Q: What surface of the target does the binder cover?

A: The target is the copper chaperone CopZ from Bacteroidota, possibly just one domain of it. The binder, an antibody Fv, covers a surface of strands and adjoining loops, including both ends of the chain. The structures and outcomes here all come from structure prediction, and no binding has been measured.

Q: These are the starting sequences.

Target: MTTVEIFKTNVCEPRTGQRLIKKLLRHYPEARINFDLEDCDRVLRVEGRLLSSEQIAATLQNEGFECEVLN

Antibody: VH: QVQLQESGPGLVKPSETLSLTCAVSGHSISSNAYWGWIRQPPGRGLEWIGSIYHSGSSYTNPSLKSRATISVDTSKNQFSLKLNSVTAADTAVYYCARLHLFKTGIDYWGQGTLVTVSS VL: DIQLTQSPSFLSASVGDRVTIICRASQGVSFILAWYQQKPGKAPKLLIYAASRLQSGVPSRFSGSGSGTEFTLTISSLQPEDFATYYCQQFYSYPFTFGQGTKVEIK

Folding the sequences together gives this model.
């Protein structure tokens, strides 16, 4: 079952976003992952199978960035 | 300003293929969006048919049992729907649409085109 | 598939009334739900996205709330131009599905 997870982050730079996407793709190689860095919440969208919001958040947090489910 | 316009035949015979094209203007189809098709039988509710990303990766509603194919032509800034083996149950207004990835909502709709399946 | 069930299916109200429409999902959809308004002969129009966020150009009398399996669209003071059919739609899981609609009539 393919699902969607949406996160608020503090990622500001496109190159950082690309690097984080590569790291997330290691866990979810078939996922579609996008940042909206122009949004005030610096939104991260992950679409894929068997997603863990905790693992996604931890991946960014381990790199020194904020990441929490957007509501 | 983004505009979407459906085009294609308004009358299709049973067992044939329904074919529609959506022209996108005021915005690149190669953006961070899904490009989708929704239909509405006369006097009835809305049904999501499917969507396509500009890379060509698509998803169609399993309820259509693989009869639907969505394609994209980025050089023409257009995307298309083909629905095979149509019956009277496929008579509907067909909308093309943009699904905003980050809002997760359809923020632009075409005006809709009625397709009637009849002999 | 995630089914969305709207309540009520039909509603009759007077100008100035507070109107509430409920959308219930058969499975959790987080906050990833949108509301649309459709007037006869027109394409639907996005009102609310992400359960509670107002689309640009939509009057502030419209509001949304909820998460998980239950969502509410509220019109704080019904206006004559609010005569329409309202739909919810989830974008959490494929296939994306719509509620059956709620037709709002002005008395």
């Amino acid at each position: 079952m393919t699902t969607v997870e949406i996160f608020k982050t503090n990622v500001c730079e496109p190159r950082t976003g690309q690097r984080l996407i590569k790291k997330l793709l290691r866990h979810y190689p078939e996922a579609r992952i996008n940042f909206d860095l122009e949004d005030c919440d610096r939104v991260l969208r992950v679409e894929g199978r068997l997603l863990s919001s905790e693992q996604i958040a931890a991946t960014l947090q381990n790199e020194g960035f904020e990441c929490e489910v957007l509501n | 300003q983004v505009q979407l316009q459906e085009s294609g035949p308004g009358l299709v015979k049973p067992s044939e293929t329904l074919s529609l094209t959506c022209a996108v203007s005021g915005h690149s189809i190669s953006s961070n969006a899904y490009w989708g098709w929704i239909r509405q039988p006369p006097g009835r509710g809305l049904e999501w048919i499917g969507s396509i990303y500009h890379s060509g990766s698509s998803y169609t509603n399993p309820s259509l049992k693989s009869r639907a194919t969505i394609s994209v032509d980025t050089s023409k800034n257009q995307f298309s729907l083909k629905l095979n083996s149509v019956t009277a149950a496929d008579t509907a207004v067909y909308y093309c649409a943009r699904l905003h990835l980050f809002k997760t909502g359809i923020d632009y709709w075409g005006q809709g085109t009625l397709v009637t399946v009849s002999s | 598939d995630i089914q969305l069930t709207q309540s009520p299916s039909f509603l009759s109200a007077s100008v100035g009334d507070r109107v509430t429409i409920i959308c219930r999902a058969s499975q959790g959809v987080s906050f990833i739900l949108a509301w649309y308004q459709q007037k006869p002969g027109k394409a639907p129009k996005l009102l609310i996205y992400a359960a509670s966020r107002l689309q640009s150009g939509v009057p502030s009398r419209f509001s949304g709330s909820g998460s998980g399996t239950e969502f509410t669209l509220t019109i704080s003071s019904l206006q004559p131009e609010d005569f329409a059919t309202y739909y919810c739609q989830q974008f959490y899981s494929y296939p994306f599905t719509f509620g059956q609609g709620t037709k709002v009539e002005i008395k």

How are residues named?

A: H: marks the heavy chain, L: the light chain, and target residues have no prefix. Numbering is sequential along each chain, not by an antibody scheme. Each step mutates the best design so far, the incumbent, and is compared with it.

Q: What does L:Ser93→Leu do in CDR-L3?

A: The modelled interface deteriorates. The serine hydrogen-bonds to the backbone of Thr2, whereas the leucine variant cannot be placed on the target with confidence. Leucine may be too bulky beside the target's N-terminus. The starting design stays.

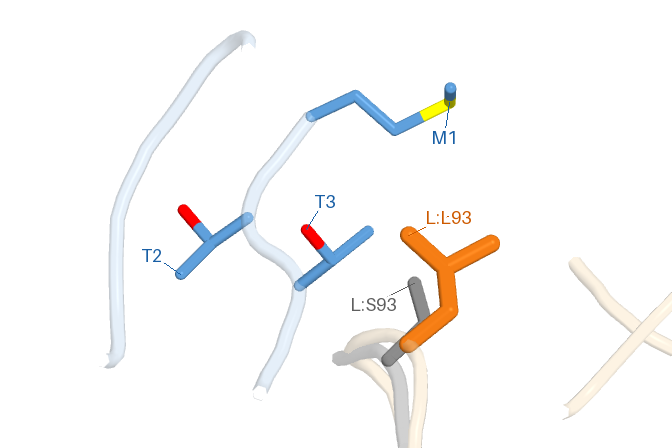
L:Ser93→Leu beside Met1, Thr2 and Thr3, with the old side chain gray, the new one orange and target residues blue. The close-ups each come from a single predicted structure, whose polar contacts are dashed; only those that persist from model to model count as bonds in the text.

Q: What about H:Tyr34→Asp in CDR-H1?

A: The modelled interface improves greatly. The tyrosine packs against and hydrogen-bonds to both Arg32 and Glu47. Aspartate instead forms a salt bridge with Arg32, which appears to outweigh having the like charge of Glu47 nearby. H:Tyr53 also gains a hydrogen bond to Asn34, and H:Tyr59 packs against Thr2. This becomes the incumbent.

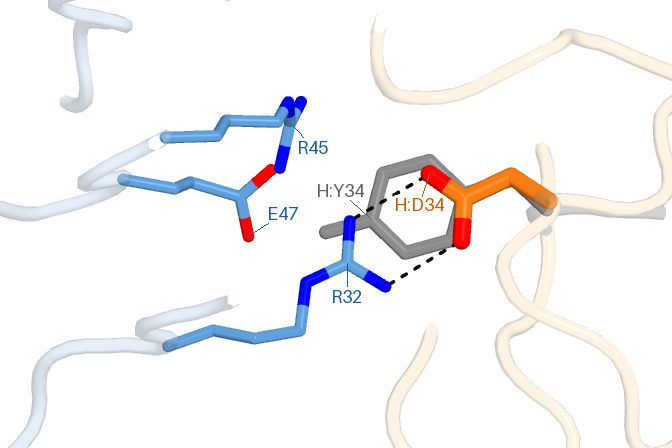
H:Tyr34→Asp with Arg32, Arg45 and Glu47.

Q: And H:Phe102→Tyr in CDR-H3?

A: It is predicted to be deleterious and is dropped. Phenylalanine lies against Asn34, Phe35, Asp36, Val43 and Arg45, while tyrosine retains only Asp36 and Val43. The added hydroxyl probably keeps the ring from settling into the same place.

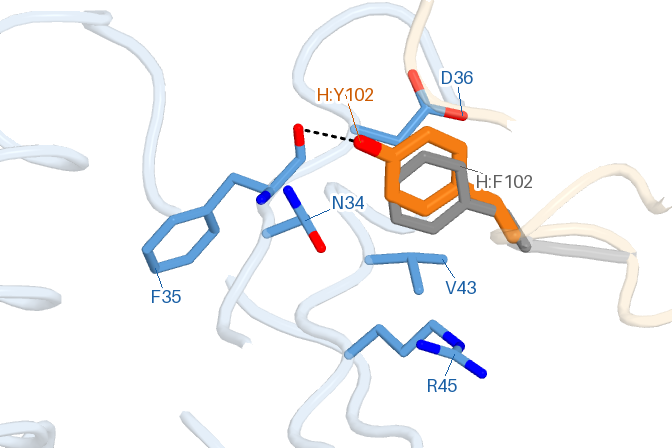
H:Phe102→Tyr with Asn34, Phe35, Asp36, Val43 and Arg45.

Q: How does L:Phe31→Asn fare in CDR-L1?

A: It is predicted to be neutral, so the incumbent stands. Ring packing against Asn71 gives way to a hydrogen bond with the Leu70 backbone, apparently an even trade at the target's C-terminus.

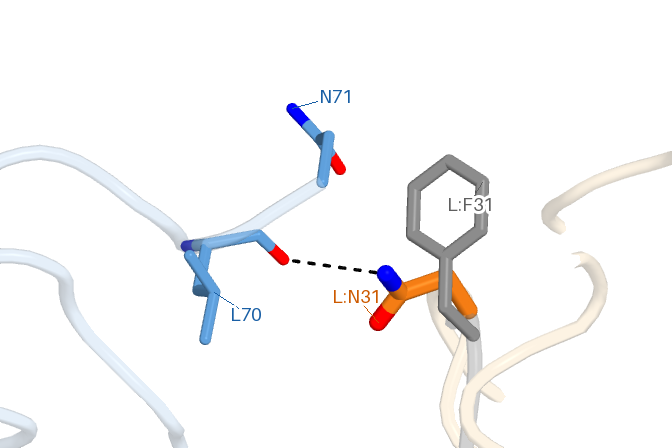
L:Phe31→Asn beside Leu70 and Asn71.

Q: What if H:Ser31→Gly, H:Tyr53→Asp, L:Phe31→Ser and L:Ile32→Leu come together?

A: The modelled interface is about as good as before, and none is kept. In CDR-H2, H:Asp53 forms a salt bridge with Arg32, replacing the tyrosine's packing there and its hydrogen bond to Asn34. L:Leu32 reaches Ile6 as well as Val4, and H:Gly31 just grazes Asn34. However, L:Ser31 gives up Asn71, and H:Asn32 loses its hydrogen bond to Asn34. Gains and losses may cancel.

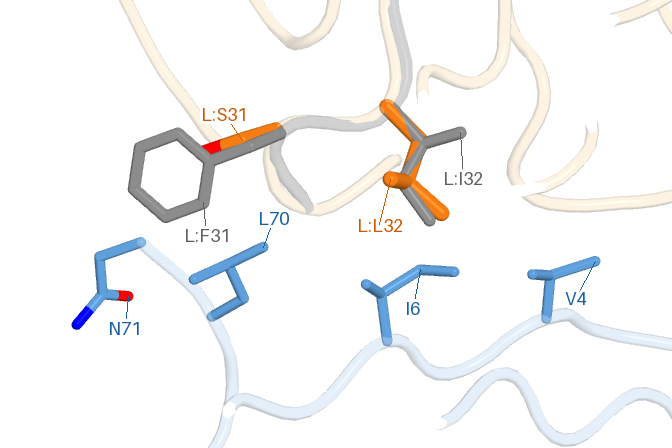
L:Ile32→Leu and L:Phe31→Ser with Val4, Ile6, Leu70 and Asn71.

Q: What happens with L:Ser93→His?

A: The modelled interface deteriorates, so serine stays. In the incumbent it only brushes Met1, Thr2 and Thr3. Histidine packs against Met1, so the contacts alone do not explain the decline, though its size may be awkward here.

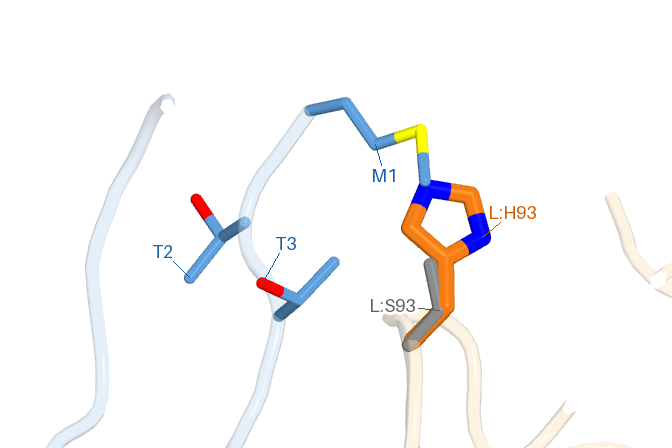
L:Ser93→His beside Met1, Thr2 and Thr3.

Q: And H:Phe102→Trp?

A: This is predicted to be strongly deleterious and is discarded. Tryptophan hydrogen-bonds to Asp36 and packs against Asp36, Asp39 and Val43, but leaves Asn34, Phe35 and Arg45. The larger ring seems not to fit the original seat. New contacts do not compensate: H:Asn32 bonds to the Phe35 backbone, and L:Arg53 in CDR-L2 pairs with Asp41 and rests against Leu70.

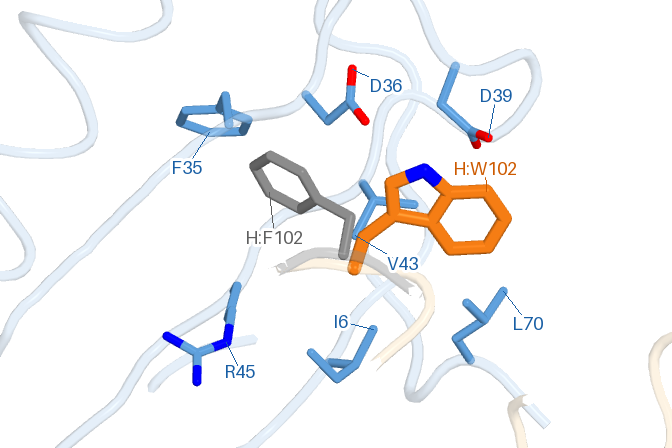
H:Phe102→Trp with Phe35, Asp36, Asp39, Val43 and Arg45.

Q: What comes of H:Leu101→Asp, H:Phe102→Ile, L:Gln27→Met and L:Phe31→Glu?

A: The modelled interface deteriorates sharply, and the incumbent stays. No reliable binding arrangement emerges. In the incumbent, H:Leu101 packs against Arg45 and hydrogen-bonds to it through the backbone. Replacing both it and H:Phe102 plausibly undermines the grip of CDR-H3, but the four mutations cannot be separated.

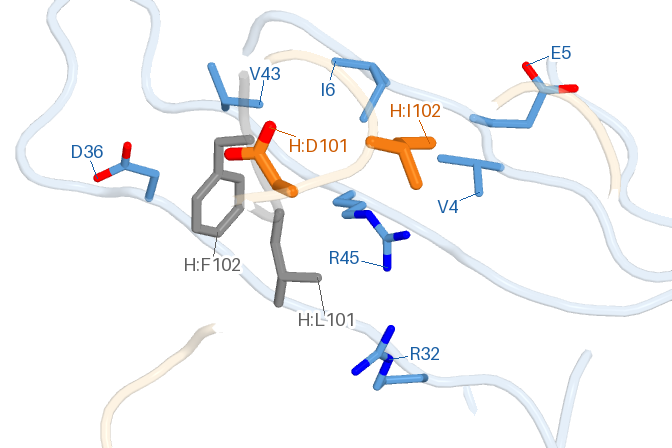
H:Phe102→Ile and H:Leu101→Asp laid onto the incumbent's pose, near Arg32, Asp36, Val43 and Arg45.

Q: How about H:Tyr59→Glu in CDR-H2?

A: The mutation is predicted to be deleterious and is not kept. Tyrosine rests against Thr2, whereas glutamate finds no lasting partner, although L:Arg53 picks up Leu70. Lost packing or extra negative charge toward Glu47 could contribute.

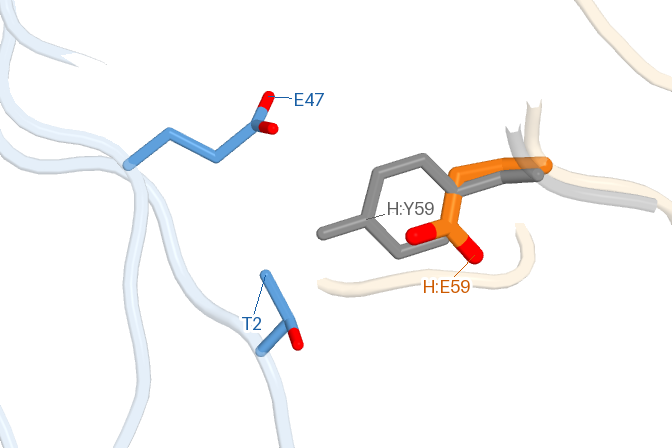
H:Tyr59→Glu with Thr2 and Glu47.

Q: What about combining H:Asp34→Ile, H:Phe102→Tyr, H:Thr104→Tyr and L:Arg53→Met?

A: The set is predicted to be highly deleterious and is rejected. Its placement is too uncertain to read contacts from. Isoleucine cannot form the Arg32 salt bridge, and H:Tyr102 is already unfavorable alone. The other two replace residues that only skim the target, and their share is unknown.

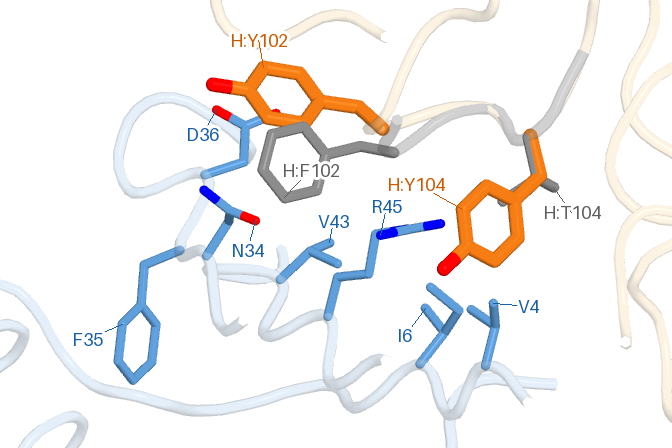
H:Phe102→Tyr and H:Thr104→Tyr laid onto the incumbent's pose, near Ile6, Asn34, Asp36, Val43 and Arg45.

Q: And H:Leu101→Trp, L:Gln27→Phe, L:Phe31→Tyr and L:Tyr94→Ser?

A: The modelled interface deteriorates severely, leaving the incumbent in place. Here too the complex has no dependable geometry. In the incumbent, L:Tyr94 packs against Thr2 and Glu47, hydrogen-bonds to Glu47 and pairs backbones with Thr2. Losing that ring could hurt, as could crowding Arg45 with tryptophan, but neither is tested alone.

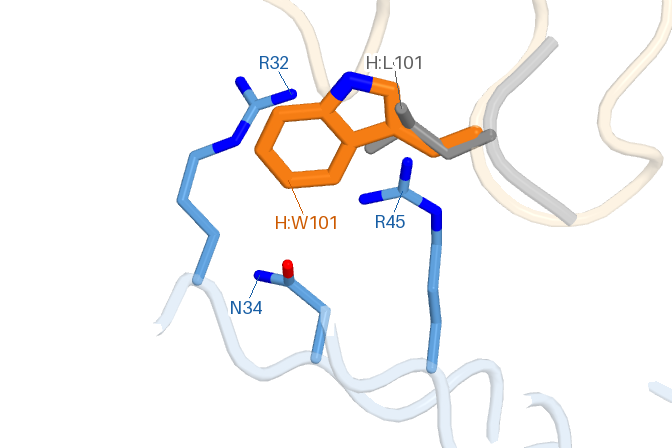
H:Leu101→Trp with Arg32, Asn34 and Arg45.

Q: What does H:Phe102→Glu do?

A: It is predicted to be strongly deleterious, so phenylalanine remains. Glutamate keeps only the packing on Asp36 and Val43, and puts a negative charge beside Asp36, which probably repels it. The light chain gains contacts with Val69, Ile6 and Asp41, but H:Tyr53 loses its bond to Asn34, H:Tyr59 leaves Thr2, and the backbone bond from L:Tyr94 to Thr2 breaks.

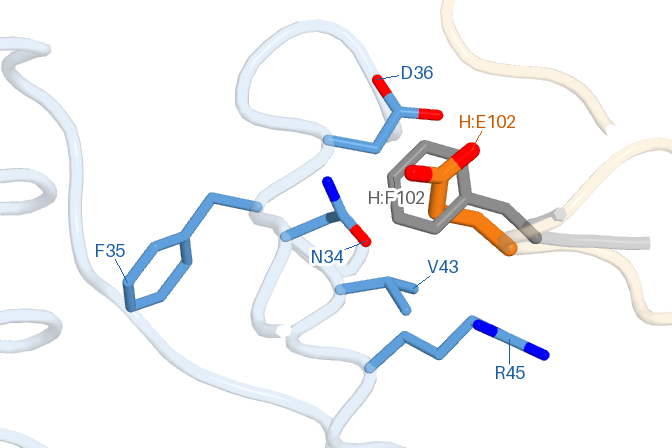
H:Phe102→Glu with Asn34, Phe35, Asp36, Val43 and Arg45.

Q: How do H:Asp34→Pro, L:Phe31→Ile, L:Ile32→Val and L:Tyr92→Phe fare together?

A: The modelled interface deteriorates greatly, and all are dropped. Proline loses the Arg32 salt bridge, and L:Val32 leaves Val4 and scarcely reaches Ile6. H:Asn32 and H:Tyr53 release Asn34, the tyrosine turning to Arg45 and Glu47. L:Ile31 packs against Leu70 and Asn71, while L:Phe92 preserves the Thr3 packing and backbone bond to Val4. The lost salt bridge is a likely contributor, though not isolated here.

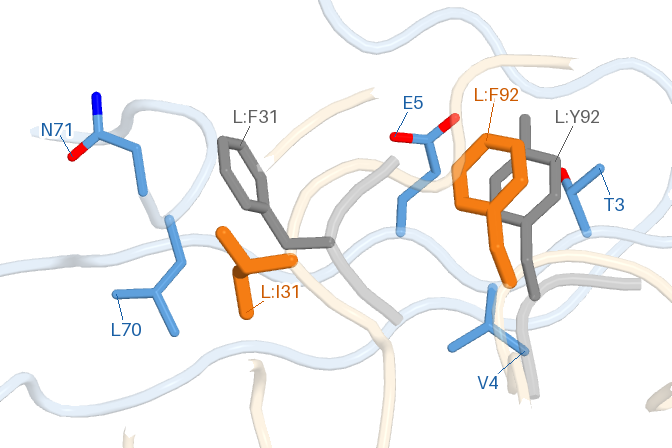
L:Tyr92→Phe and L:Phe31→Ile with Thr3, Val4, Glu5, Leu70 and Asn71.

Q: What about L:Phe91→Trp in CDR-L3?

A: The prediction is deleterious, and the incumbent holds. Either ring makes only glancing contact with Val4, and L:Arg53 actually gains contacts with Asp41 and Leu70. These contacts do not account for the result.

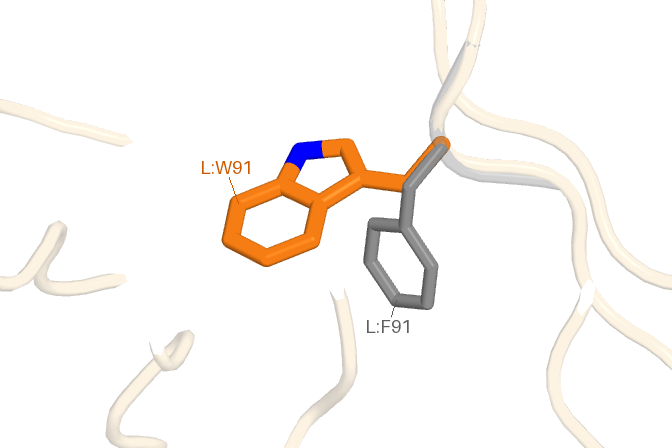
L:Phe91→Trp, with no target residue close enough to be drawn.

Q: And H:Asp34→Ser?

A: The modelled interface deteriorates, so aspartate is retained. Serine makes no stable contact with the target. As with proline, H:Asn32 and H:Tyr53 let go of Asn34, and the tyrosine shifts to Arg45 and Glu47. This single mutation suggests that aspartate's advantage lies in its charge pairing with Arg32, beyond simply being small.

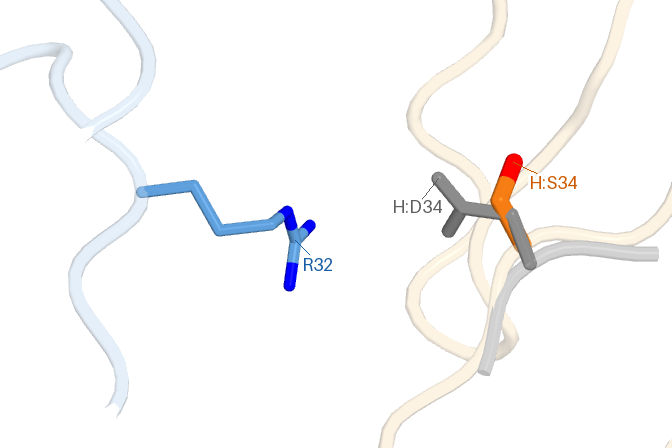
H:Asp34→Ser with Arg32.

Q: What follows from H:Tyr53→Glu, H:Phe102→Leu, H:Thr104→Ile and L:Gln27→Met?

A: Together they are predicted to be severely deleterious, and none carries forward. The model cannot settle on how the variant sits. Removing the rings that contact Arg32 and the patch around Val43 may be responsible. The H:Phe102 replacement is a suspect given the single mutations there, but this set cannot assign blame.

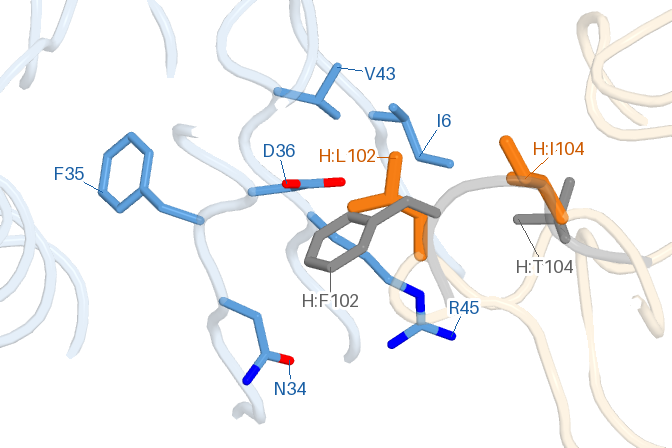
H:Phe102→Leu and H:Thr104→Ile with Ile6, Asn34, Phe35, Asp36, Val43 and Arg45.

Q: What does L:Ser93→Ala do?

A: It is predicted to be beneficial and gives a new incumbent. Alanine replaces serine's faint contacts with packing against Met1. Histidine also reaches Met1, yet it and leucine both fare poorly, so the position seems to suit a side chain that is small as well as nonpolar.

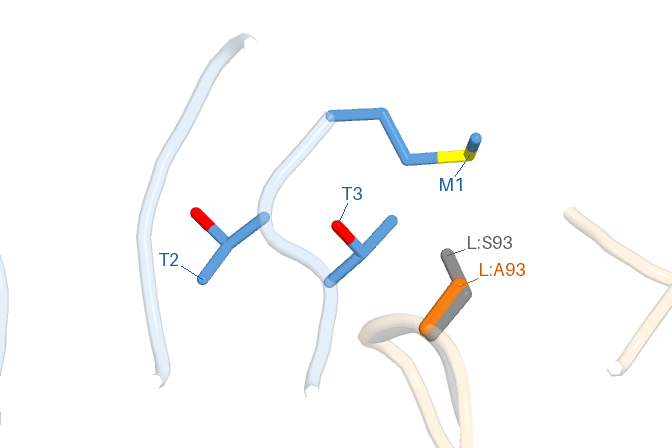
L:Ser93→Ala beside Met1, Thr2 and Thr3.

Q: And H:Tyr53→Thr, H:Tyr59→Asn, L:Ser30→Arg and L:Ile32→Leu?

A: The modelled interface improves, and all four are kept. In CDR-L1, L:Arg30 forms a salt bridge with Glu5 where serine had no steady partner, and L:Leu32 adds Ile6 to its Val4 packing. L:Tyr92 gains a hydrogen bond to Glu5. H:Thr53 still packs against Arg32 but loses the bond to Asn34, while H:Asn59 leaves Thr2 and H:Thr104 leaves Ile6. The stronger hold on the first strand may outweigh these losses, though no single mutation can take the credit.

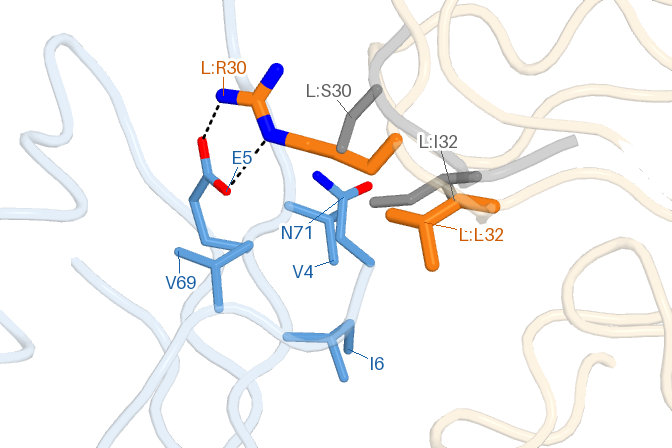
L:Ile32→Leu and L:Ser30→Arg with Val4, Glu5, Ile6, Val69 and Asn71.

Q: Which design is best overall?

A: The one from that step, carrying H:Tyr34→Asp, H:Tyr53→Thr, H:Tyr59→Asn, L:Ser30→Arg, L:Ile32→Leu and L:Ser93→Ala. Its interface is modelled with confidence and is predicted to be far better than the starting one.

Final sequences: VH: QVQLQESGPGLVKPSETLSLTCAVSGHSISSNADWGWIRQPPGRGLEWIGSITHSGSSNTNPSLKSRATISVDTSKNQFSLKLNSVTAADTAVYYCARLHLFKTGIDYWGQGTLVTVSS VL: DIQLTQSPSFLSASVGDRVTIICRASQGVRFLLAWYQQKPGKAPKLLIYAASRLQSGVPSRFSGSGSGTEFTLTISSLQPEDFATYYCQQFYAYPFTFGQGTKVEIK

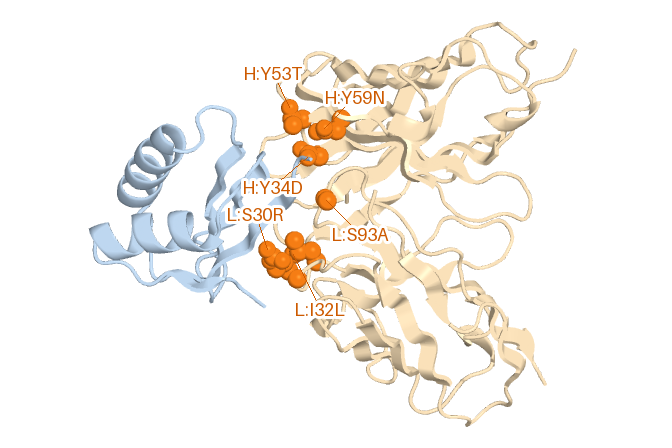
The whole final complex, with the target pale blue, the binder pale orange and side chains that differ from the start as orange spheres.

Q: So what does this target want from a binder?

A: The predictions favor aspartate at H:34 to pair with Arg32, and phenylalanine at H:102 to cover Asn34, Phe35, Asp36, Val43 and Arg45, with H:Leu101 alongside on Arg32 and Arg45. Along the target's N-terminal stretch, they favor a small nonpolar residue at L:93 against Met1, flanked by L:Tyr92 and L:Tyr94, which bond to the target's backbone and to Glu5 and Glu47 respectively.

Arginine at L:30 for Glu5 and leucine at L:32 for Val4 and Ile6 are supported only as part of a group. L:Arg53 pairs with Asp41 in the final model, and L:31 tolerates either an aromatic ring or a polar amide.

The predictions disfavor removing the charge at H:34, enlarging or charging H:102, adding bulk at L:91 or L:93, and placing glutamate at H:59.